# Reworking a Minibinder for FdhD, One Round at a Time

The target is the sulfur carrier protein FdhD from Pseudomonadota.

Target sequence: MKQMTAPTETPSSPAALQPPPRLPRLTGARAPLTQAVEVVNERGERETLHIPAERPLTVYVDRREIVTLMTLGAHPEWLVLGYLRNQRLVDSADEIESITVDWDVNAAAVATRSGIARIEERTARKVVTTGCGQGSVFGGLMDEVERIDLGPAQLTQAQLYGLVNAIRLQESTYKSAGSVHGCALFQGDRMQVFVEDVGRHNAIDTIAGWMWMQPGGPVPGGDKVFYTTGRLTSEMVIKSAQMGVPIVVSRSGMTQMGHAVARQLNLCAIGRSVHRRFVCYSGEDRIVWQPELAGQGGPASAAA

Starting binder: ELTPEEELDDLVSLVETILEDQDGEIEEEDIKTIVKVLIEEFNKENIEYFLKKIEKKSPKAQKKFADVLIELLKQ

Structure prediction before any mutation:
Amino acid sequence: MKQMTAPTETPSSPAALQPPPRLPRLTGARAPLTQAVEVVNERGERETLHIPAERPLTVYVDRREIVTLMTLGAHPEWLVLGYLRNQRLVDSADEIESITVDWDVNAAAVATRSGIARIEERTARKVVTTGCGQGSVFGGLMDEVERIDLGPAQLTQAQLYGLVNAIRLQESTYKSAGSVHGCALFQGDRMQVFVEDVGRHNAIDTIAGWMWMQPGGPVPGGDKVFYTTGRLTSEMVIKSAQMGVPIVVSRSGMTQMGHAVARQLNLCAIGRSVHRRFVCYSGEDRIVWQPELAGQGGPASAAA
Amino acid sequence: ELTPEEELDDLVSLVETILEDQDGEIEEEDIKTIVKVLIEEFNKENIEYFLKKIEKKSPKAQKKFADVLIELLKQ
Repeated sequence: MKQMTAPTETPSSPAALQPPPRLPRLTGARAPLTQAVEVVNERGERETLHIPAERPLTVYVDRREIVTLMTLGAHPEWLVLGYLRNQRLVDSADEIESITVDWDVNAAAVATRSGIARIEERTARKVVTTGCGQGSVFGGLMDEVERIDLGPAQLTQAQLYGLVNAIRLQESTYKSAGSVHGCALFQGDRMQVFVEDVGRHNAIDTIAGWMWMQPGGPVPGGDKVFYTTGRLTSEMVIKSAQMGVPIVVSRSGMTQMGHAVARQLNLCAIGRSVHRRFVCYSGEDRIVWQPELAGQGGPASAAA
Repeated sequence: ELTPEEELDDLVSLVETILEDQDGEIEEEDIKTIVKVLIEEFNKENIEYFLKKIEKKSPKAQKKFADVLIELLKQ
């Protein structure tokens, strides 16, 4: 599955004396993820290609316009919920009564149960349209990052290679268009969810929403590994930490500020993970090192 | 298990994603990582296939890959 797998089982121990967790009602909006276009190649030949969709999604919270996100549109309700989570506008899914997405008007209407305190102050910026370029302002987010204590999760080097292989298989089998970012949440080398979007920030926010929407209660981040194709900027590291995830793997590199934040958090940041090559930028004690596995690419390499 | 062509197409897709993420740019260290994988795991014909695919996406990036490939093969 190129997109999120179905949520797993329902709850529940009957436990019974408590009402079930309140999840927002979601519309389950759908739209095509690709569009066929006719192009001309360098030989003058006409071809049909499929390119990724790119849709504006204007988010309203209790009728106040907050942001416009440029998105692939794969999981718009999870994206909106995760955006609100990662912007620290809500602390729990049960603060949200419903998320209604209507692609006819490219809008998401969020109804909260009790409103969001001081939402005007916290969202005083002008409405911003973004697909992948949500620049980050560190201010209050850095203060909150300093209070995060990530758990003791570890990842073996063999599991890292298994995770990379799972991503290669997932993307090679199900990718219908180039130029989208993939993100995934893993436990060890077992993929829990995979999402794509045109922007790396949308993809991680979609996973953050997915984590809150599981029927058995919020998925904890503390024993998970976050995968992204995108560069490990400070904003990506901060979001991973806010989601409680102590280990991040990217197929690309890391920025200076991303590195500084990851070291401060003792977050394990692994980058340039391509086949059996990788670098560890921080948190190396979270890796169970098996250096004898390094450099043994395909079967022929193993013979050496 | 992926065929060699499927693995090369995955690497092309990775380059496309990096280019989009970085406004048409790709860092030398990302290029070096990918080129090292190409040299270690693929033959000359496969590497030429990769470079042709990259050229269709970004002639600028293809030149950078070719330059790094030449540099690393001299070592």

Every structure and every verdict on binding below was computed; none was measured in an experiment.

## 1. L2->V + E41->N

L2 sits in the loop that opens the binder, where it packed against the target's R168, L169 and S172. E41, near the end of helix 2, held an H-bond to the target's H275 and packed against it. The mutations shortened the first side chain and removed the charge from the second.

Predicted binding was greatly reduced, so the start remained the running best. V2 made only faint contact with its three old partners, while N41 still packed on H275 but lost the H-bond. The smaller V probably fills less of the space beside L169, though the two mutations can't be separated.

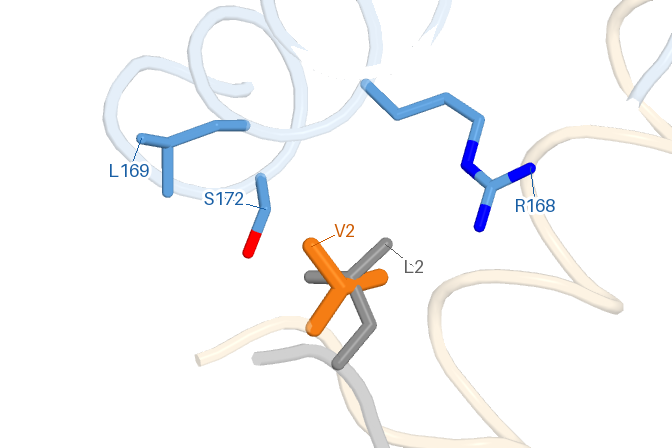
L2->V beside the target's R168, L169 and S172, with the old side chain in gray, the new one in orange and the target's residues in blue. Dashes in these pictures mark polar contacts in a single prediction; the discussion ignores those that don't recur across predictions.

## 2. E7->D + D10->Y

Both positions are on helix 1. E7 formed a salt bridge with the target's R168. D10 had mixed surroundings: a salt bridge with R251, but also the like charge of E171 close by. Here the acid at 7 got shorter, and the acid at 10 became an aromatic residue.

The predicted effect was positive, and both mutations were carried forward. D7 kept the salt bridge with R168 and added an H-bond and packing to H275. Y10 packed on R168, E171 and H275. Replacing D10 removed a negative charge from beside E171, which may have helped, but the round doesn't show how much each mutation gave.

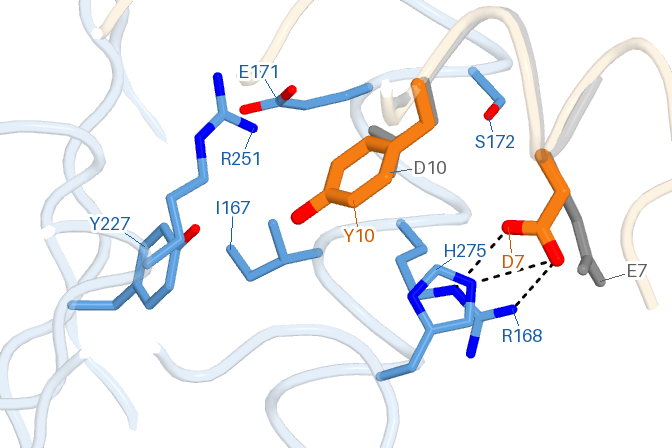
E7->D and D10->Y on helix 1, near the target's R168, E171, R251 and H275.

## 3. Q22->W + E40->Y

Q22, at the end of helix 1, packed on the target's R231. E40, on helix 2, formed a salt bridge with R277. Both mutations brought in large aromatic side chains.

This pair was expected to hurt binding badly, and the running best was kept. The model gave no dependable placement for the variant, so its new contacts can't be read. One likely cost is that Y40 has no negative charge to pair with R277.

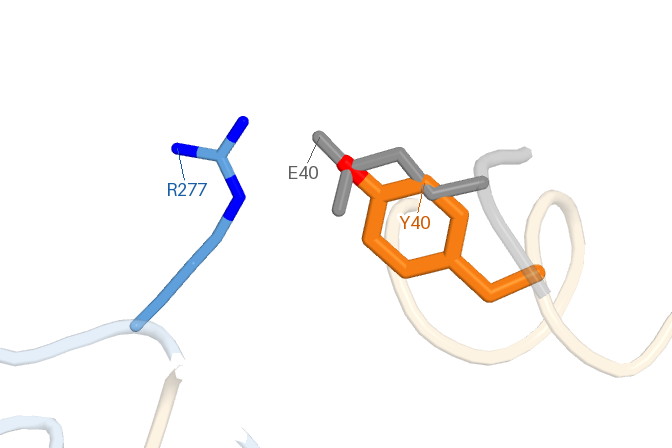
E40->Y laid onto the earlier design's pose, facing the target's R277.

## 4. L14->V + E29->I

L14, midway along helix 1, packed on the target's R251 and V274. E29, at the start of helix 2, packed on R272. One mutation trimmed a hydrophobic residue; the other swapped an acid for a hydrophobic one.

Predicted binding was essentially unchanged, and the running best was not replaced. V14 kept R251 but lost V274, as might be expected of a smaller side chain. I29 still packed on R272. Nearby, the binder's S13 gained an H-bond to E171, while E27 lost its salt bridge with R231.

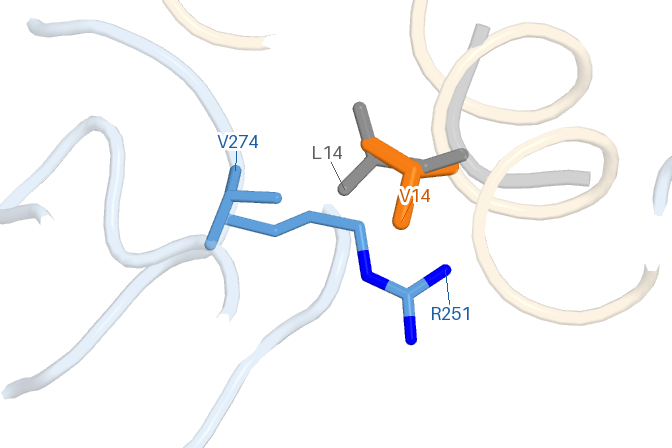
L14->V on helix 1, near the target's R251 and V274.

## 5. L14->I + K44->A

L14 was changed again, still packing on the target's R251 and V274, this time to a residue of the same size but a different branching. K44, on helix 3, had no steady contact with the target before it became alanine.

Predicted binding improved, and I14 and A44 joined the running best. I14 packed on the same two residues as L14, so its own contacts don't explain the gain. S13 picked up an H-bond to E171 and, through its backbone, another to R251. The first also appeared in round 4 without any benefit, so it is unlikely to be the whole answer. A44 touched nothing on the target, which makes I14 the likelier contributor, though this was not tested alone.

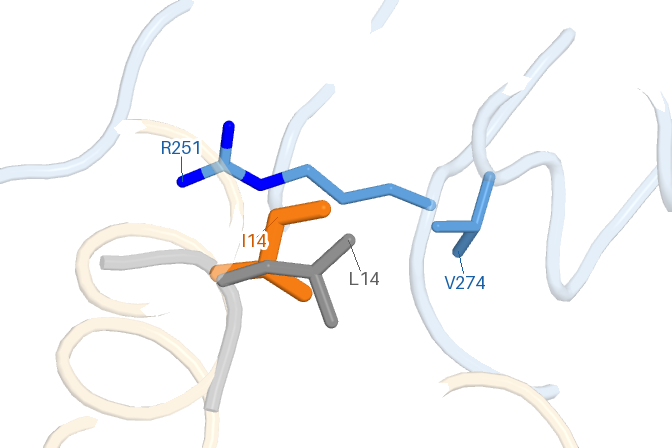
L14->I on helix 1, near the target's R251 and V274.

## 6. Y10->E + D21->R

Y10 now packed on the target's I167, R168, E171 and H275. Further along helix 1, D21 packed on H181, formed a salt bridge with R200 and made an H-bond to the backbone of R231. The mutations made position 10 acidic and turned position 21 from negative to positive.

Predicted binding fell sharply, and neither mutation was kept. No reliable pose emerged for the variant. Like charges offer a plausible reason: E10 would sit near E171, and R21 near R200.

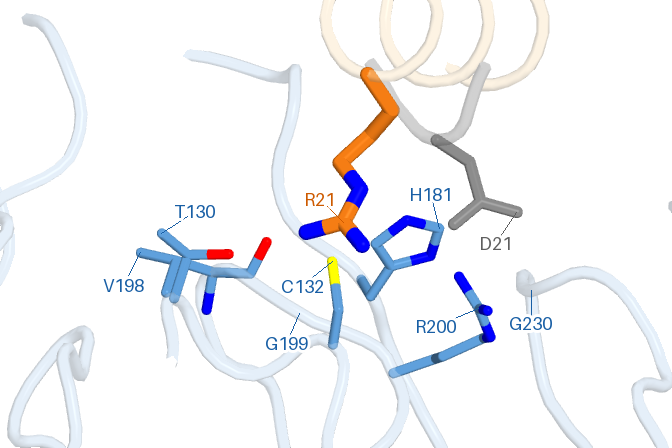
D21->R laid onto the earlier design's pose, near the target's H181, R200 and G230.

## 7. L2->M + E40->K

L2 was packing on the target's R168 and L169, and E40 was still paired with R277. M keeps position 2 hydrophobic, while K reverses the charge at position 40.

The predicted effect was negative, and the running best stood. M2 held the same contacts as L2. K40 lost the salt bridge and only grazed G295, Q296 and P299. Placing a positive charge where an acid had faced R277 is the likelier problem. S13 also lost both of its H-bonds.

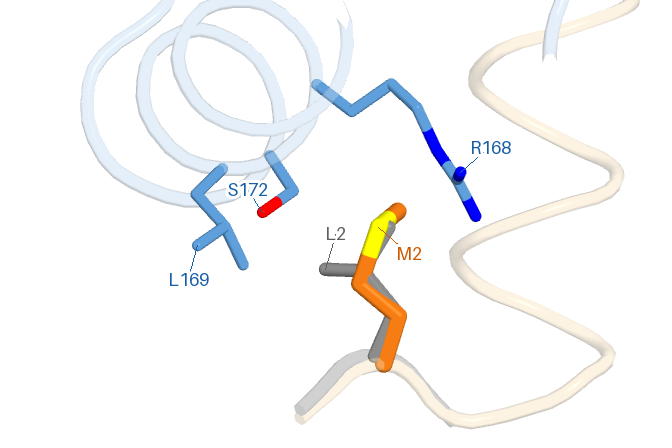
L2->M in the opening loop, near the target's R168, L169 and S172.

## 8. E27->W + D30->I

E27, in the loop between helices 1 and 2, and D30, early in helix 2, each formed a salt bridge with the target's R272. Both acids were replaced by uncharged, hydrophobic residues.

A large loss in binding was predicted, and the mutations were dropped. The variant's pose was too uncertain to describe. Removing two negative charges that faced the same arginine probably mattered, but the round can't say which one counted more.

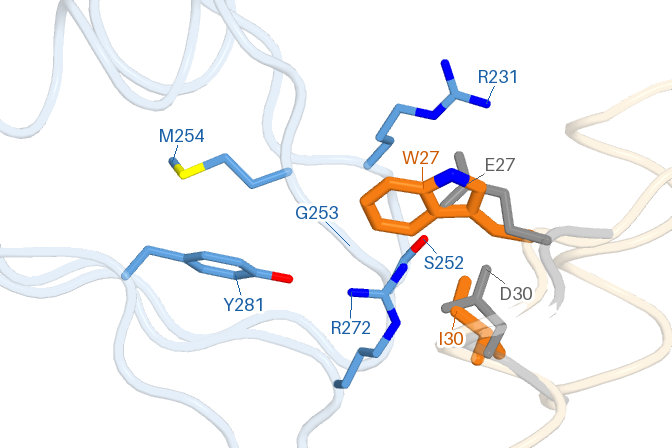
E27->W and D30->I laid onto the earlier design's pose, around the target's R272 and R231.

## 9. L2->M + E40->R

This round repeated L2->M, at the loop position packing on the target's R168 and L169, and put arginine rather than lysine in place of E40, the partner of R277.

Predicted binding was strongly reduced, and the running best did not change. M2 again kept the contacts of L2. R40 made an H-bond to the backbone of G295, but that evidently did not make up for the lost salt bridge. As with K40, a positive charge near R277 is a reasonable explanation.

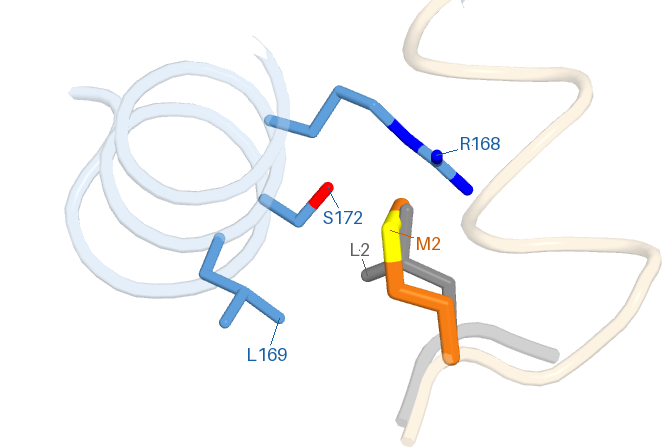
L2->M in the opening loop, near the target's R168, L169 and S172, from the round that paired it with E40->R.

## 10. Y10->D + K52->R

Y10, packed among the target's I167, R168, E171 and H275, was returned to the aspartate of the start. K52, on helix 3, had no steady contact with the target and kept its positive charge as arginine.

Binding was predicted to be weaker, so Y10 and K52 stayed. D10 gained a salt bridge with R168, but it lost the packing on I167 and H275 and lay close to the like charge of E171. R52 still touched nothing, so the change at position 10 is the likelier cause.

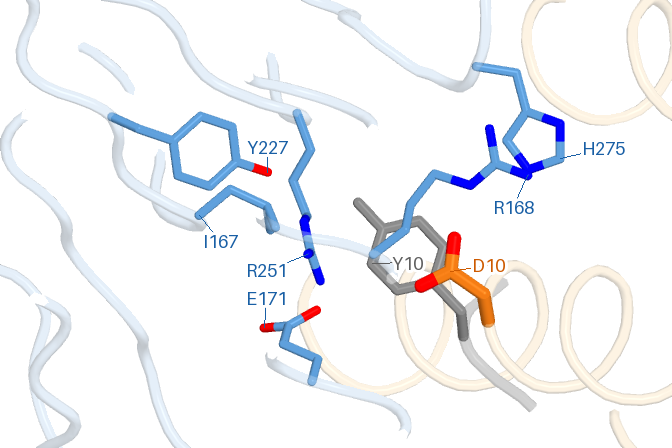
Y10->D on helix 1, near the target's I167, R168, E171 and H275.

## 11. E1->S + E29->D

E1, the first residue of the binder, only brushed the target's L169. E29 packed on R272 from the start of helix 2. Serine removed the charge at position 1, and aspartate shortened the acid at position 29.

Predicted binding held level, and the running best was retained. S1 had no steady contact, and D29 still packed on R272. Little was lost at either site, which fits the flat result.

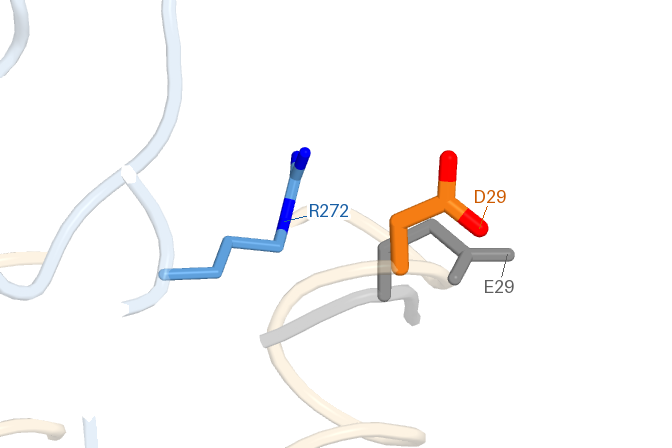
E29->D at the start of helix 2, near the target's R272.

## 12. D7->E + L11->K

D7 combined a salt bridge with the target's R168 and an H-bond and packing to H275. L11, one turn further along helix 1, also packed on H275. The first mutation lengthened the acid; the second put a positive charge in place of a hydrophobic side chain.

The pair was expected to hurt binding severely, and it was not adopted. No trustworthy pose was available. Losing the hydrophobic L11 may be the heavier cost, since D7->E keeps the charge, but the round doesn't separate them.

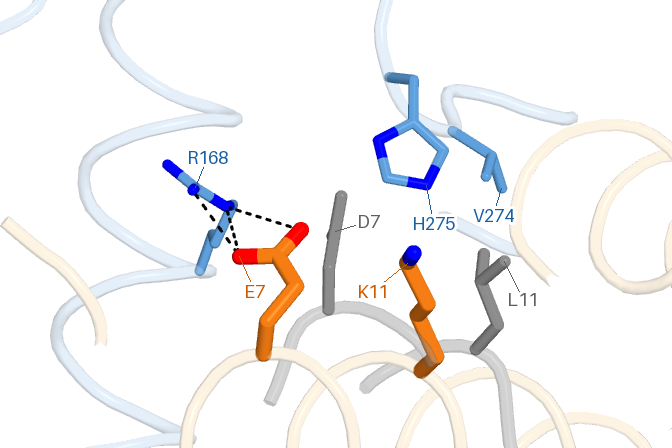
D7->E and L11->K laid beside the target's R168, V274 and H275.

## 13. K36->Y + K64->Q

K36, on helix 2, packed on the target's R277 despite the like charge. K64, on helix 4, had no steady contact with the target. Both mutations removed a positive charge.

Predicted binding was about the same, and the running best carried on. Y36 still packed on R277, and Q64 touched nothing. Relieving the like charge at position 36 brought no visible benefit, and the contacts don't show why.

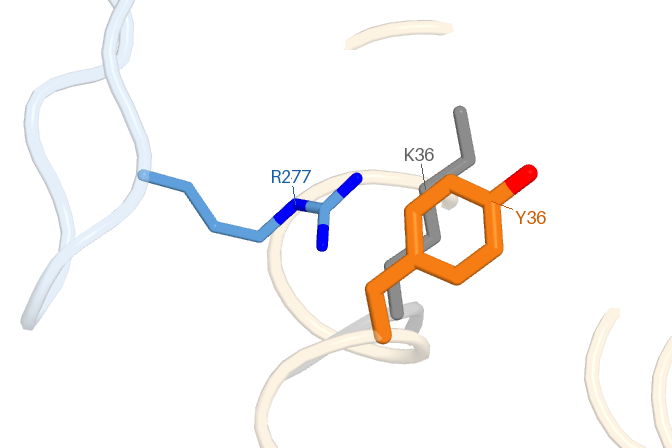
K36->Y on helix 2, near the target's R277.

## 14. L2->H + D7->N

L2 packed on the target's R168 and L169, while D7 held R168 by a salt bridge and H275 by an H-bond and packing. The mutations put a polar ring at position 2 and an uncharged amide at position 7.

Predicted binding dropped by a wide margin, and both mutations were rejected. H2 touched its neighbors only weakly. N7 kept an H-bond to R168 but lost H275, and without a negative charge it could no longer form the salt bridge. Either change could have contributed.

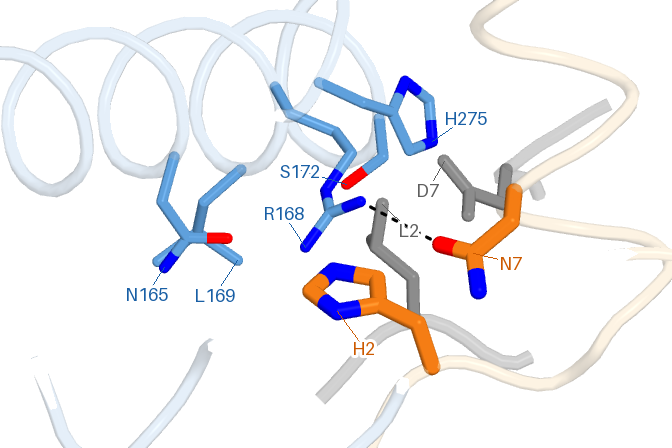
L2->H and D7->N, near the target's R168, L169, S172 and H275.

## 15. Y10->D + E20->A

Y10->D came up again, giving up the tyrosine's packing on the target's I167, R168, E171 and H275. Its partner this time was E20, on helix 1, which made only slight contact with S179.

The predicted effect was strongly negative, and the running best was unchanged. D10 again formed a salt bridge with R168 beside the like charge of E171, and A20 had no steady contact. As in round 10, S13 lost both of its H-bonds. The loss of Y10's packing is the likelier reason, though E20->A may have added to it.

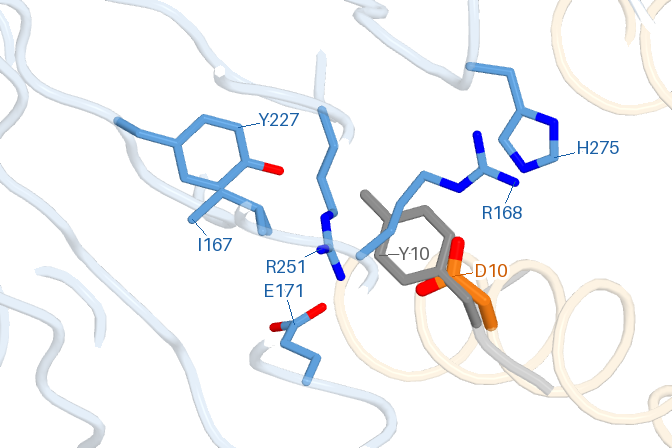
Y10->D on helix 1, near the target's I167, R168, E171 and H275, from the round that paired it with E20->A.

The overall best is therefore the design from round 5, which carries E7->D, D10->Y, L14->I and K44->A.

Final design: ELTPEEDLDYLVSIVETILEDQDGEIEEEDIKTIVKVLIEEFNAENIEYFLKKIEKKSPKAQKKFADVLIELLKQ

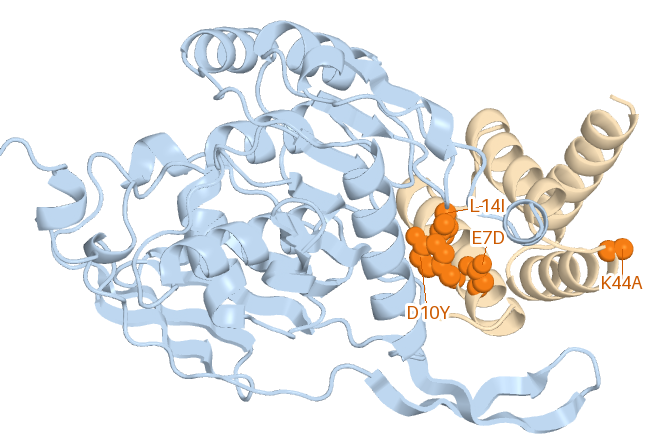
The whole final complex, with the target in pale blue, the binder in pale orange and the side chains that differ from the start as orange spheres.

## What this target wants from a binder

The predictions favor acids facing the target's arginines. D7 pairs with R168, D21 with R200, E27 and D30 with R272, and E40 with R277. Every round that removed or reversed one of these charges was predicted to lose binding, though always alongside a second mutation. The case is strongest at position 40, where Y, K and R all did worse. An acid is not needed everywhere, however: at position 29, beside R272, both I and D left the prediction level.

Between those charges, the predictions favor hydrophobic or aromatic packing. Position 10 suits tyrosine, which reaches I167, R168, E171 and H275; acids there did worse in three rounds, probably because E171 is so near. Position 14 suits isoleucine, with valine no better than leucine. Leucine remains the safest choice at positions 2 and 11, although no mutation at either was tested alone.

What to avoid, then, is a positive charge facing R200 or R277, or an acid at position 10. Contact alone is a poor guide, too: K36 and Y36 both packed on R277 and were predicted to bind about equally well.